# A nanobody against an archaeal DUF357 protein

Our target was a DUF357 domain-containing protein, or possibly one domain of it, from a Candidatus Aenigmatarchaeota archaeon. The site lay mostly on helices, with adjoining loops, and mixed charged and hydrophobic side chains.

The target sequence: MEFEKEVENEIKKMEEIVKKIKLKDPVATEVYNLALSYLIDAKHFLEGKDFLRAFEAVIICWAYIDACLHFNFLEVPEEFKDYFTV

The starting nanobody: EVQLVESGGGTVQPGGSLRLSCEVSGTILSINAMGWDRQAPGKQRELVATIVRGIFLFYADSVKGRFAISRDKDKNTVYLEMNNLKPEDTAVYYCDVDYDVPGRELLGSSWGQGTQVTVSS

Backbone model:
Amino acid sequence: MEFEKEVENEIKKMEEIVKKIKLKDPVATEVYNLALSYLIDAKHFLEGKDFLRAFEAVIICWAYIDACLHFNFLEVPEEFKDYFTV
Amino acid sequence: EVQLVESGGGTVQPGGSLRLSCEVSGTILSINAMGWDRQAPGKQRELVATIVRGIFLFYADSVKGRFAISRDKDKNTVYLEMNNLKPEDTAVYYCDVDYDVPGRELLGSSWGQGTQVTVSS
Repeated sequence: MEFEKEVENEIKKMEEIVKKIKLKDPVATEVYNLALSYLIDAKHFLEGKDFLRAFEAVIICWAYIDACLHFNFLEVPEEFKDYFTV
Repeated sequence: EVQLVESGGGTVQPGGSLRLSCEVSGTILSINAMGWDRQAPGKQRELVATIVRGIFLFYADSVKGRFAISRDKDKNTVYLEMNNLKPEDTAVYYCDVDYDVPGRELLGSSWGQGTQVTVSS
């Protein structure tokens, strides 16, 4: 119950963030699209109640975005920067 | 300047269908996300559906399976097909868009004036 809600909240937060991410450098297009595909996977696992794999997938999505932010390939509004390591 | 023109709202009986459309115009280079929010009286505005980068689609849980979002990339128009409508879908529906603006660090955002959807017997 608590873990399921935490996974749901992580996925919902990531959905909010990707709506606002700007792709600054087209070199990162494939990696960012891969991050979005992991978010799709996370939602699929959540619907199937596979909470462990749902969490794994959303964290992978997070990690790809975080790496891209460090390279300045992506930009995110200030209100979401605390979610990442930048 | 970006302008949004929404249409397709109205009154329908429970179980009915409506199709909303929103045409986005103005000087914009690329659209990052297009979608629909809604706000019922006395409630907070909520995201209904969005398309991110023309690829990733997501829906609020309350509309999944009943609503379908789509985009006509040639005309910068987004549609919301609403089926099996319920009284709780009654709200003002707002088209929203997030777009790239040259010289800005962040995306620009714009919302329409809204279109009323009423589901009542």

Nothing here was measured: the structures were computed, and every verdict on binding was inferred from them. Numbering runs sequentially along each chain, without an antibody scheme. A script chose the changes and made each on the best design so far, which I'll call the template.

## The target's lysines and E15

Trial 1 made D98L in CDR3, and the variant was predicted to perform worse than the template. The aspartate had formed salt bridges with target K19 and K20, while leucine left the binder with no reliable placement. Losing a negative charge beside those lysines was a plausible cause.

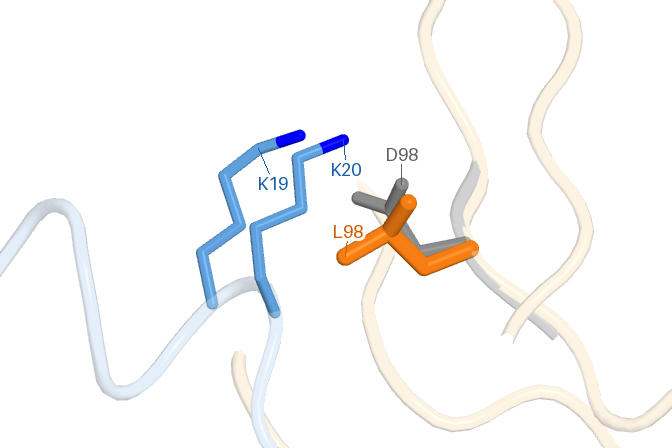
D98L laid onto the template's pose near target K19 and K20, with the old side chain gray, the new one orange and target residues blue. Throughout, dashed lines are the polar contacts of just the one model drawn; the text goes by what most predictions agree on, which may be fewer bonds.

In trial 2, F58N in CDR2 behaved as a compromised binder in the prediction. The phenylalanine had rested against target E15, and with the smaller, polar asparagine no dependable complex emerged.

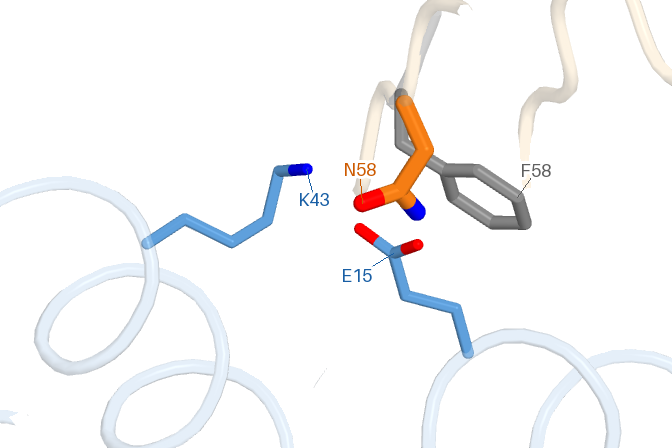
F58N laid onto the template's pose, with target E15 and K43.

Trial 3, F58Q, gave a weaker predicted hit than the template. The longer amide also left the pose uncertain, so neither neutral amide stood in for the ring against target E15.

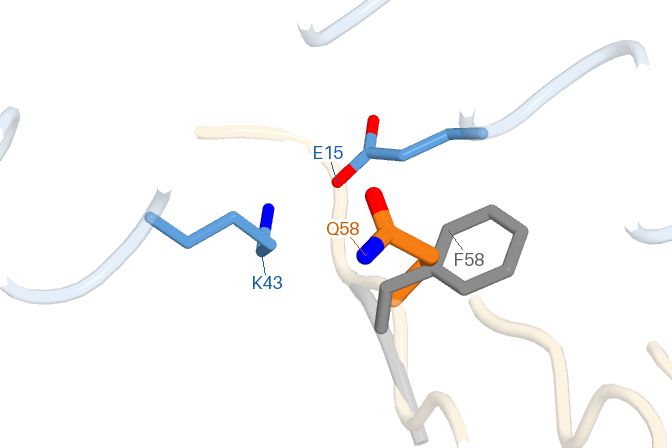
F58Q laid onto the template's pose, with target E15 and K43.

With D100W in trial 4, modelled engagement of the target waned. This CDR3 aspartate had paired with target K22. Bulky, uncharged tryptophan could not make that salt bridge, which may be why no clear pose formed.

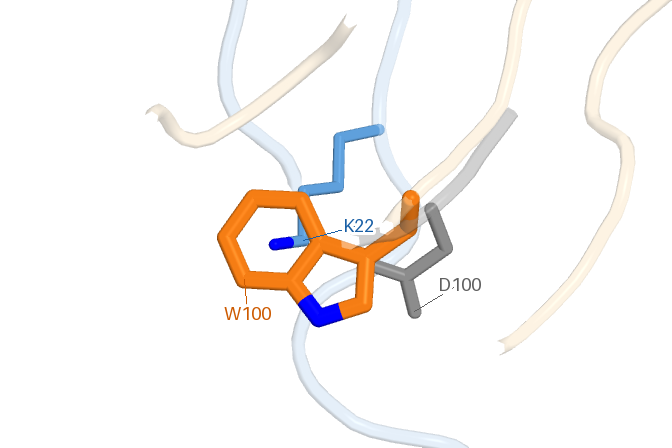
D100W laid onto the template's pose, with target K22.

## Across the binder's loops

Trial 5 combined R53K, F56S, D98M and D100P, and was flagged for a possible loss of predicted affinity. In CDR2, R53 had leaned on target Y32 and L36, and F56 on L39, I40 and K43. That ring and the lysine-pairing aspartates at 98 and 100 all went together, so I can't blame the unsettled pose on any one change.

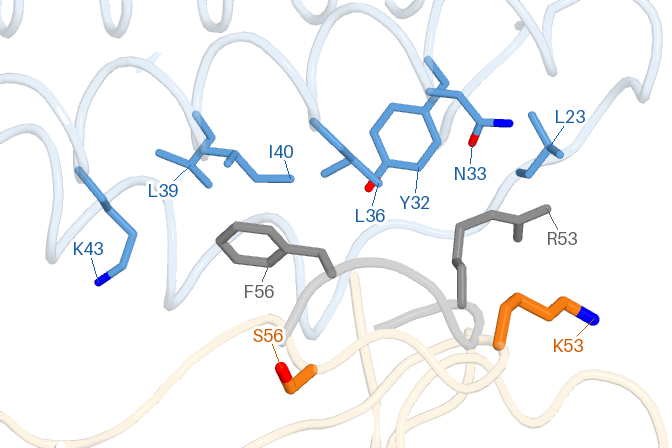
R53K and F56S laid onto the template's pose, with target residues including Y32, L36, L39 and I40.

Trial 6 brought N32Q, D96G, D98N and L106R, and computed performance fell below the template's. N32 in CDR1 had hydrogen-bonded to the backbone of target K19, D96 and D98 had paired with its charge, and L106 had touched target P77. Removing acids and adding arginine may have suited the lysines poorly, but there was no trustworthy pose to inspect.

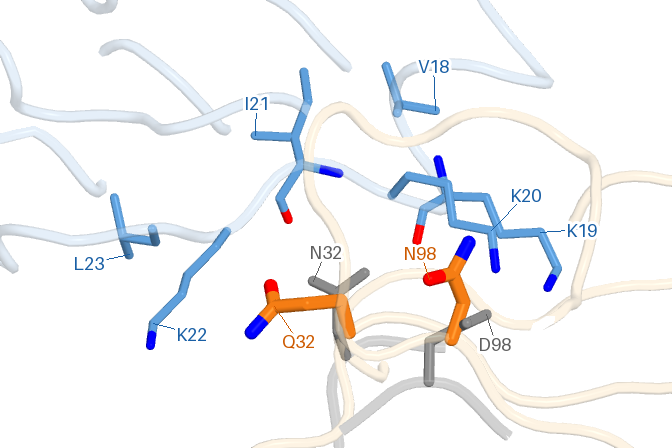
N32Q and D98N laid onto the template's pose, with target V18 through L23.

In trial 7, I55R, F58L, D98H and G108S together behaved as a poorer binder in the model. I55 had only grazed target N33, and G108 had no lasting partner. The ring against target E15 and the acid by K19 and K20 were likelier losses, though none was isolated and the pose was unresolved.

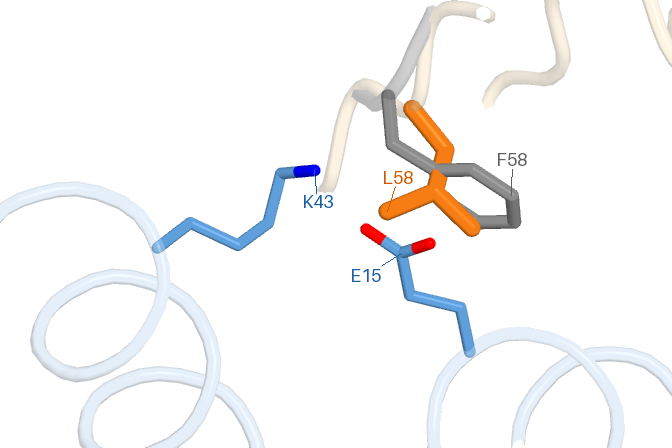
F58L laid onto the template's pose, with target E15 and K43.

Trial 8, D100H, came out a weaker predicted hit, without a settled pose. Histidine, like tryptophan, offered target K22 no negative charge, which strengthened the case for that salt bridge.

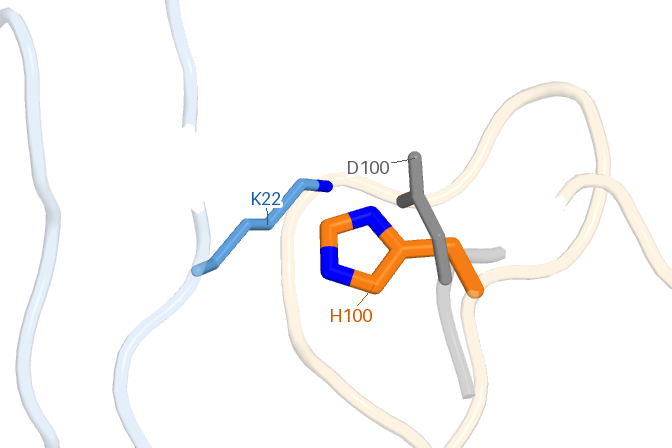
D100H laid onto the template's pose, with target K22.

## CDR3 by the target's loops

With V101Q in trial 9, predicted engagement weakened. Valine had merely brushed target K22, so the contacts don't explain why glutamine left the pose in doubt.

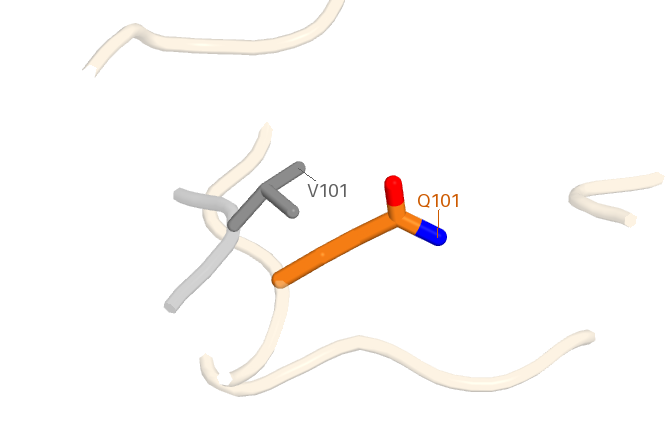
V101Q laid onto the template's pose, with no target residue close enough to draw.

Trial 10, L106G, raised a flag for lower predicted affinity. Leucine had sat against target P77, and with glycine the binder had no convincing placement. Glycine removed a hydrophobic contact and may also have loosened the loop.

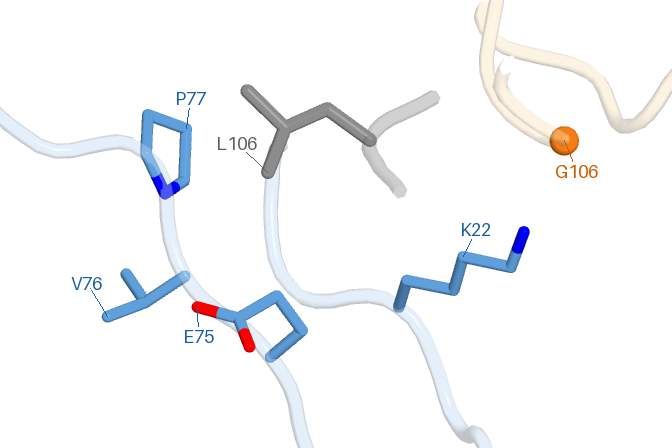
L106G laid onto the template's pose, with target K22, E75, V76 and P77.

Trial 11 joined I55V, F58Y, V101S and R104E, and was predicted to perform worse than the template. Positions 55 and 101 had been peripheral, F58 had met target E15, and R104 had made a backbone hydrogen bond to target K22. No firm pose remained to separate their effects.

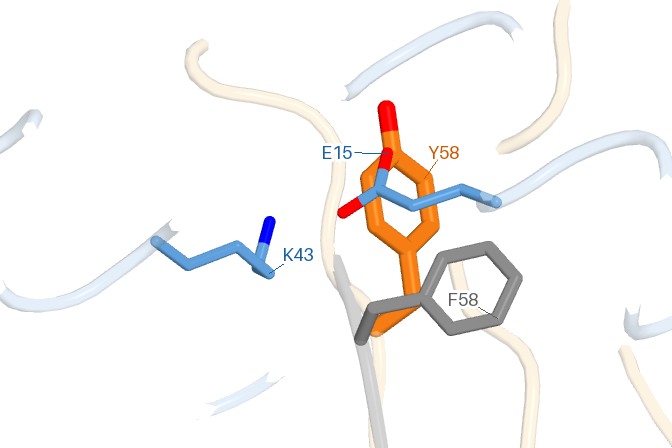
F58Y laid onto the template's pose, with target E15 and K43.

In trial 12, V101L behaved as a compromised binder in the prediction, again with an uncertain pose. Both a polar and a hydrophobic replacement had now fared badly at a residue that hardly reached target K22. Perhaps the branched valine helped shape CDR3.

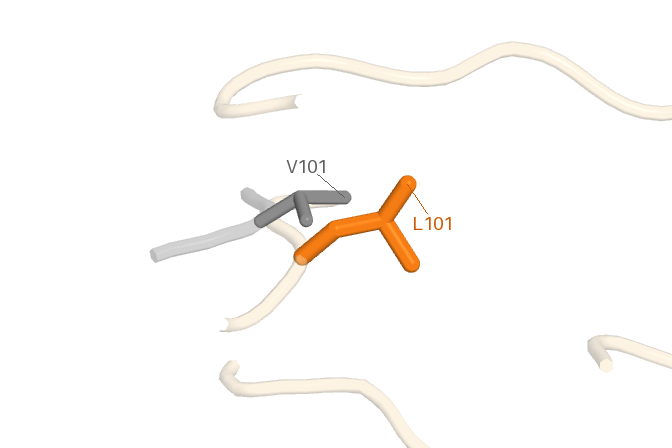
V101L laid onto the template's pose, with no target residue close enough to draw.

## Around target K19 and K20

Trial 13, D98E, gave a far stronger predicted hit and became the template. Aspartate had salt-bridged both target K19 and K20. Glutamate, one carbon longer, kept the bridge to K20 and lay against K19. Elsewhere, binder Y59 gained a backbone hydrogen bond and D61 a salt bridge to target K43, although D61 also neared the like-charged E47 and binder S109 lost its bond to K20. I suspect the extra reach let the whole nanobody settle differently.

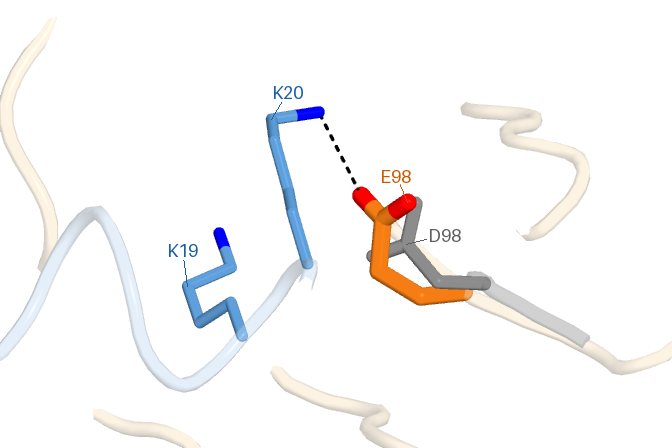
D98E with target K19 and K20.

With A33T in trial 14, modelled engagement dropped sharply. This CDR1 alanine had nestled against target K19, and with threonine no credible pose was found. The larger side chain may have been hard to fit in this template.

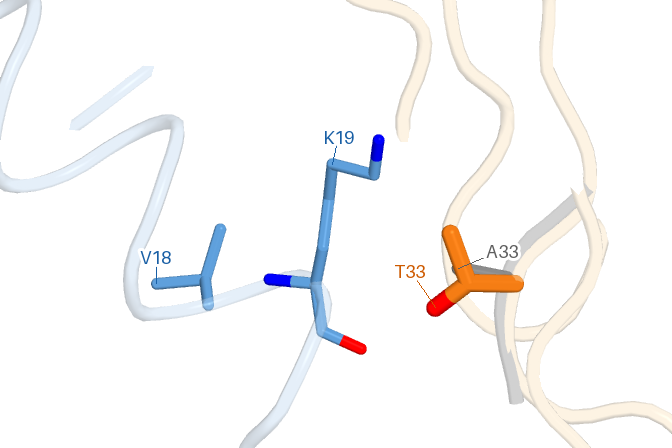
A33T laid onto the template's pose, with target V18 and K19.

## CDR2 on the helical face

Trial 15, F56L, was flagged for a possible decline in predicted affinity. In the current template, the ring lay on target N33, L36 and S37, whereas leucine sat over L39 and I40. Binder N32 and V52 gained contacts with target V18, but binder F58 left I40, Y59 and D61 lost their links to K43, and D61 approached the like-charged target E8. Apparently the gains did not cover the losses.

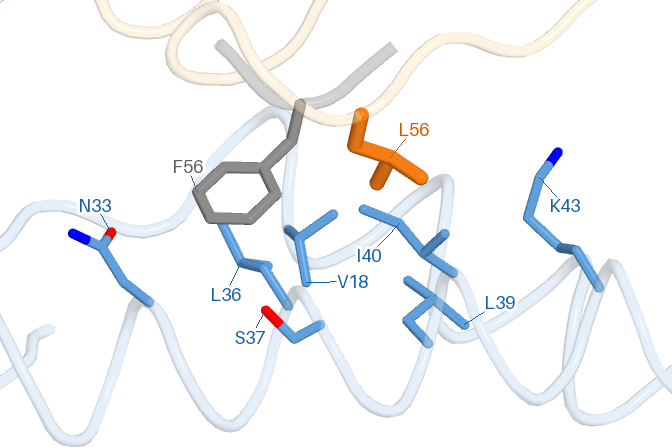
F56L with target residues including N33, L36, S37, L39 and I40.

In trial 16, F56Y was predicted to perform better, and it became the template. Tyrosine also moved onto target L39 and I40, but it additionally lay against E15 and hydrogen-bonded to E15 and K43. Much of the surrounding shift resembled leucine's, including the new contacts with target V18 and the loss of binder F58's hydrophobic contacts. That comparison suggests the advantage came from a ring that could cover hydrophobic surface while its hydroxyl reached the charged rim.

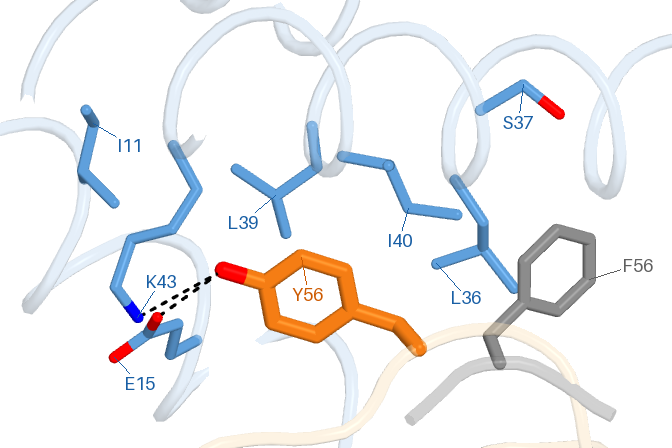
F56Y with target residues including E15, L39, I40 and K43.

Trial 17, F58E, behaved as an improved binder in the model and was carried forward. Like the ring, glutamate lay against target E15, now putting like charges together, so the local contact doesn't explain the gain. Elsewhere, binder N32 bonded to target Y32, V52 met K19, and D100 drew against K22. Binder D61 and D96 lost salt bridges to target K12 and K19, and E98 left K19. An acid may have suited the nearby lysines, but the amides had been tried on an earlier template, so this was no clean test of charge.

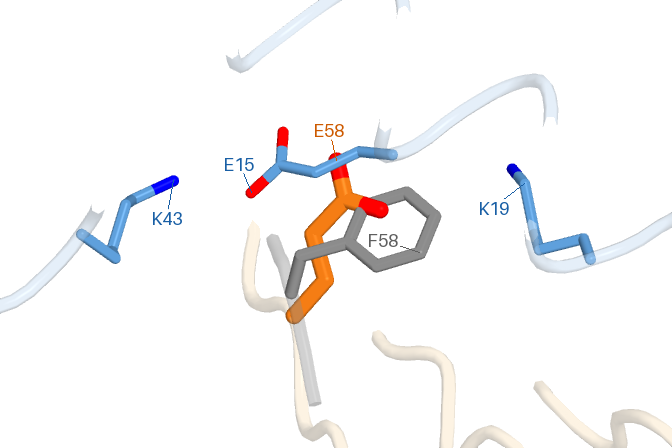
F58E with target E15, K19 and K43.

## Target P77 and the lysine stretch

Trial 18, L106Y, gave a predicted hit comparable to the template, which stayed as it was. Leucine had touched target P77, and tyrosine spread across E75, V76 and P77. The wider contact brought no evident benefit.

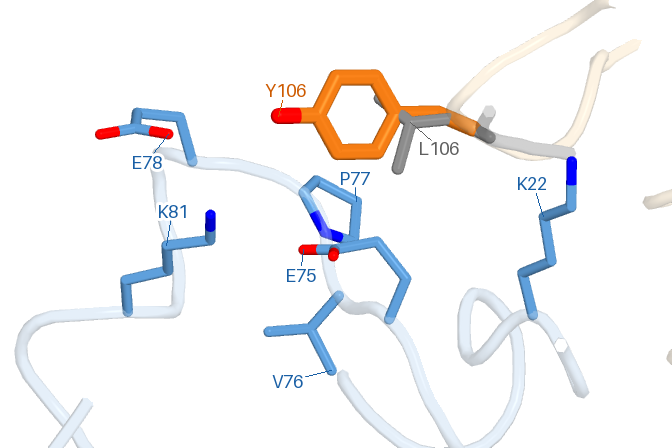
L106Y with target residues including E75, V76 and P77.

With A33T, R104E, L106I and G108S in trial 19, predicted engagement intensified, and all four were kept. Threonine retained alanine's contact with target K19 and added a hydrogen bond to its backbone. E104 preserved the backbone bond to target K22, which needs no particular side chain. I106 stayed on P77, S108 still had no regular partner, and binder E98 lost its salt bridge to K20. No single change can take the credit. A33T alone had been far worse on an earlier template, so its effect seemed to depend on its surroundings.

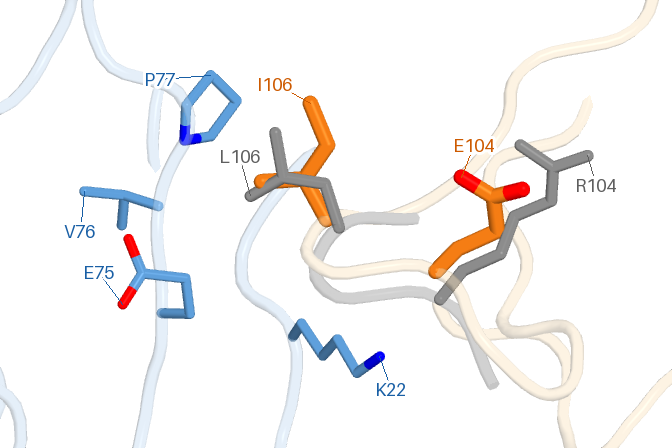
L106I and R104E with target K22, E75, V76 and P77.

## What this target wants

The best design overall came from trial 19 and carried A33T, F56Y, F58E, D98E, R104E, L106I and G108S. Its modelled interface was confident, and it was predicted to bind far better than the start.

The final sequence: EVQLVESGGGTVQPGGSLRLSCEVSGTILSINTMGWDRQAPGKQRELVATIVRGIYLEYADSVKGRFAISRDKDKNTVYLEMNNLKPEDTAVYYCDVEYDVPGEEILSSSWGQGTQVTVSS

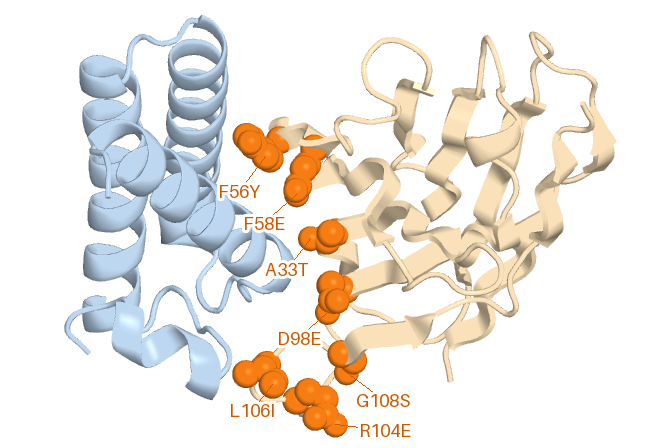
The final complex, with the target pale blue, the binder pale orange and side chains that differ from the start as orange spheres.

The predictions favored acids facing the target's K19, K20 and K22. In the final model, binder D100 paired with K22 and E58 with K19. Glutamate was preferred at 98, though it ended up resting on K20 without a salt bridge. Binder N32 and T33 hydrogen-bonded to the backbone around target V18 and K19, and framework K64 paired with target E47.

On the helical face, the predictions favored tyrosine at binder 56, covering target L39 and I40 while bonding to E15, with binder V52, R53 and I55 gathered around target L36. In CDR3, L107 lay along target K20 to K22, and position 106 suited a sizeable hydrophobic side chain against P77.

The changes to avoid, on these predictions, were uncharged replacements at binder 98 or 100, leucine at 56, glycine at 106, and glutamine or leucine at 101. Neutral amides at 58 fared poorly in the starting design, and threonine at 33 was favored only alongside other changes, so both positions need judging in their context.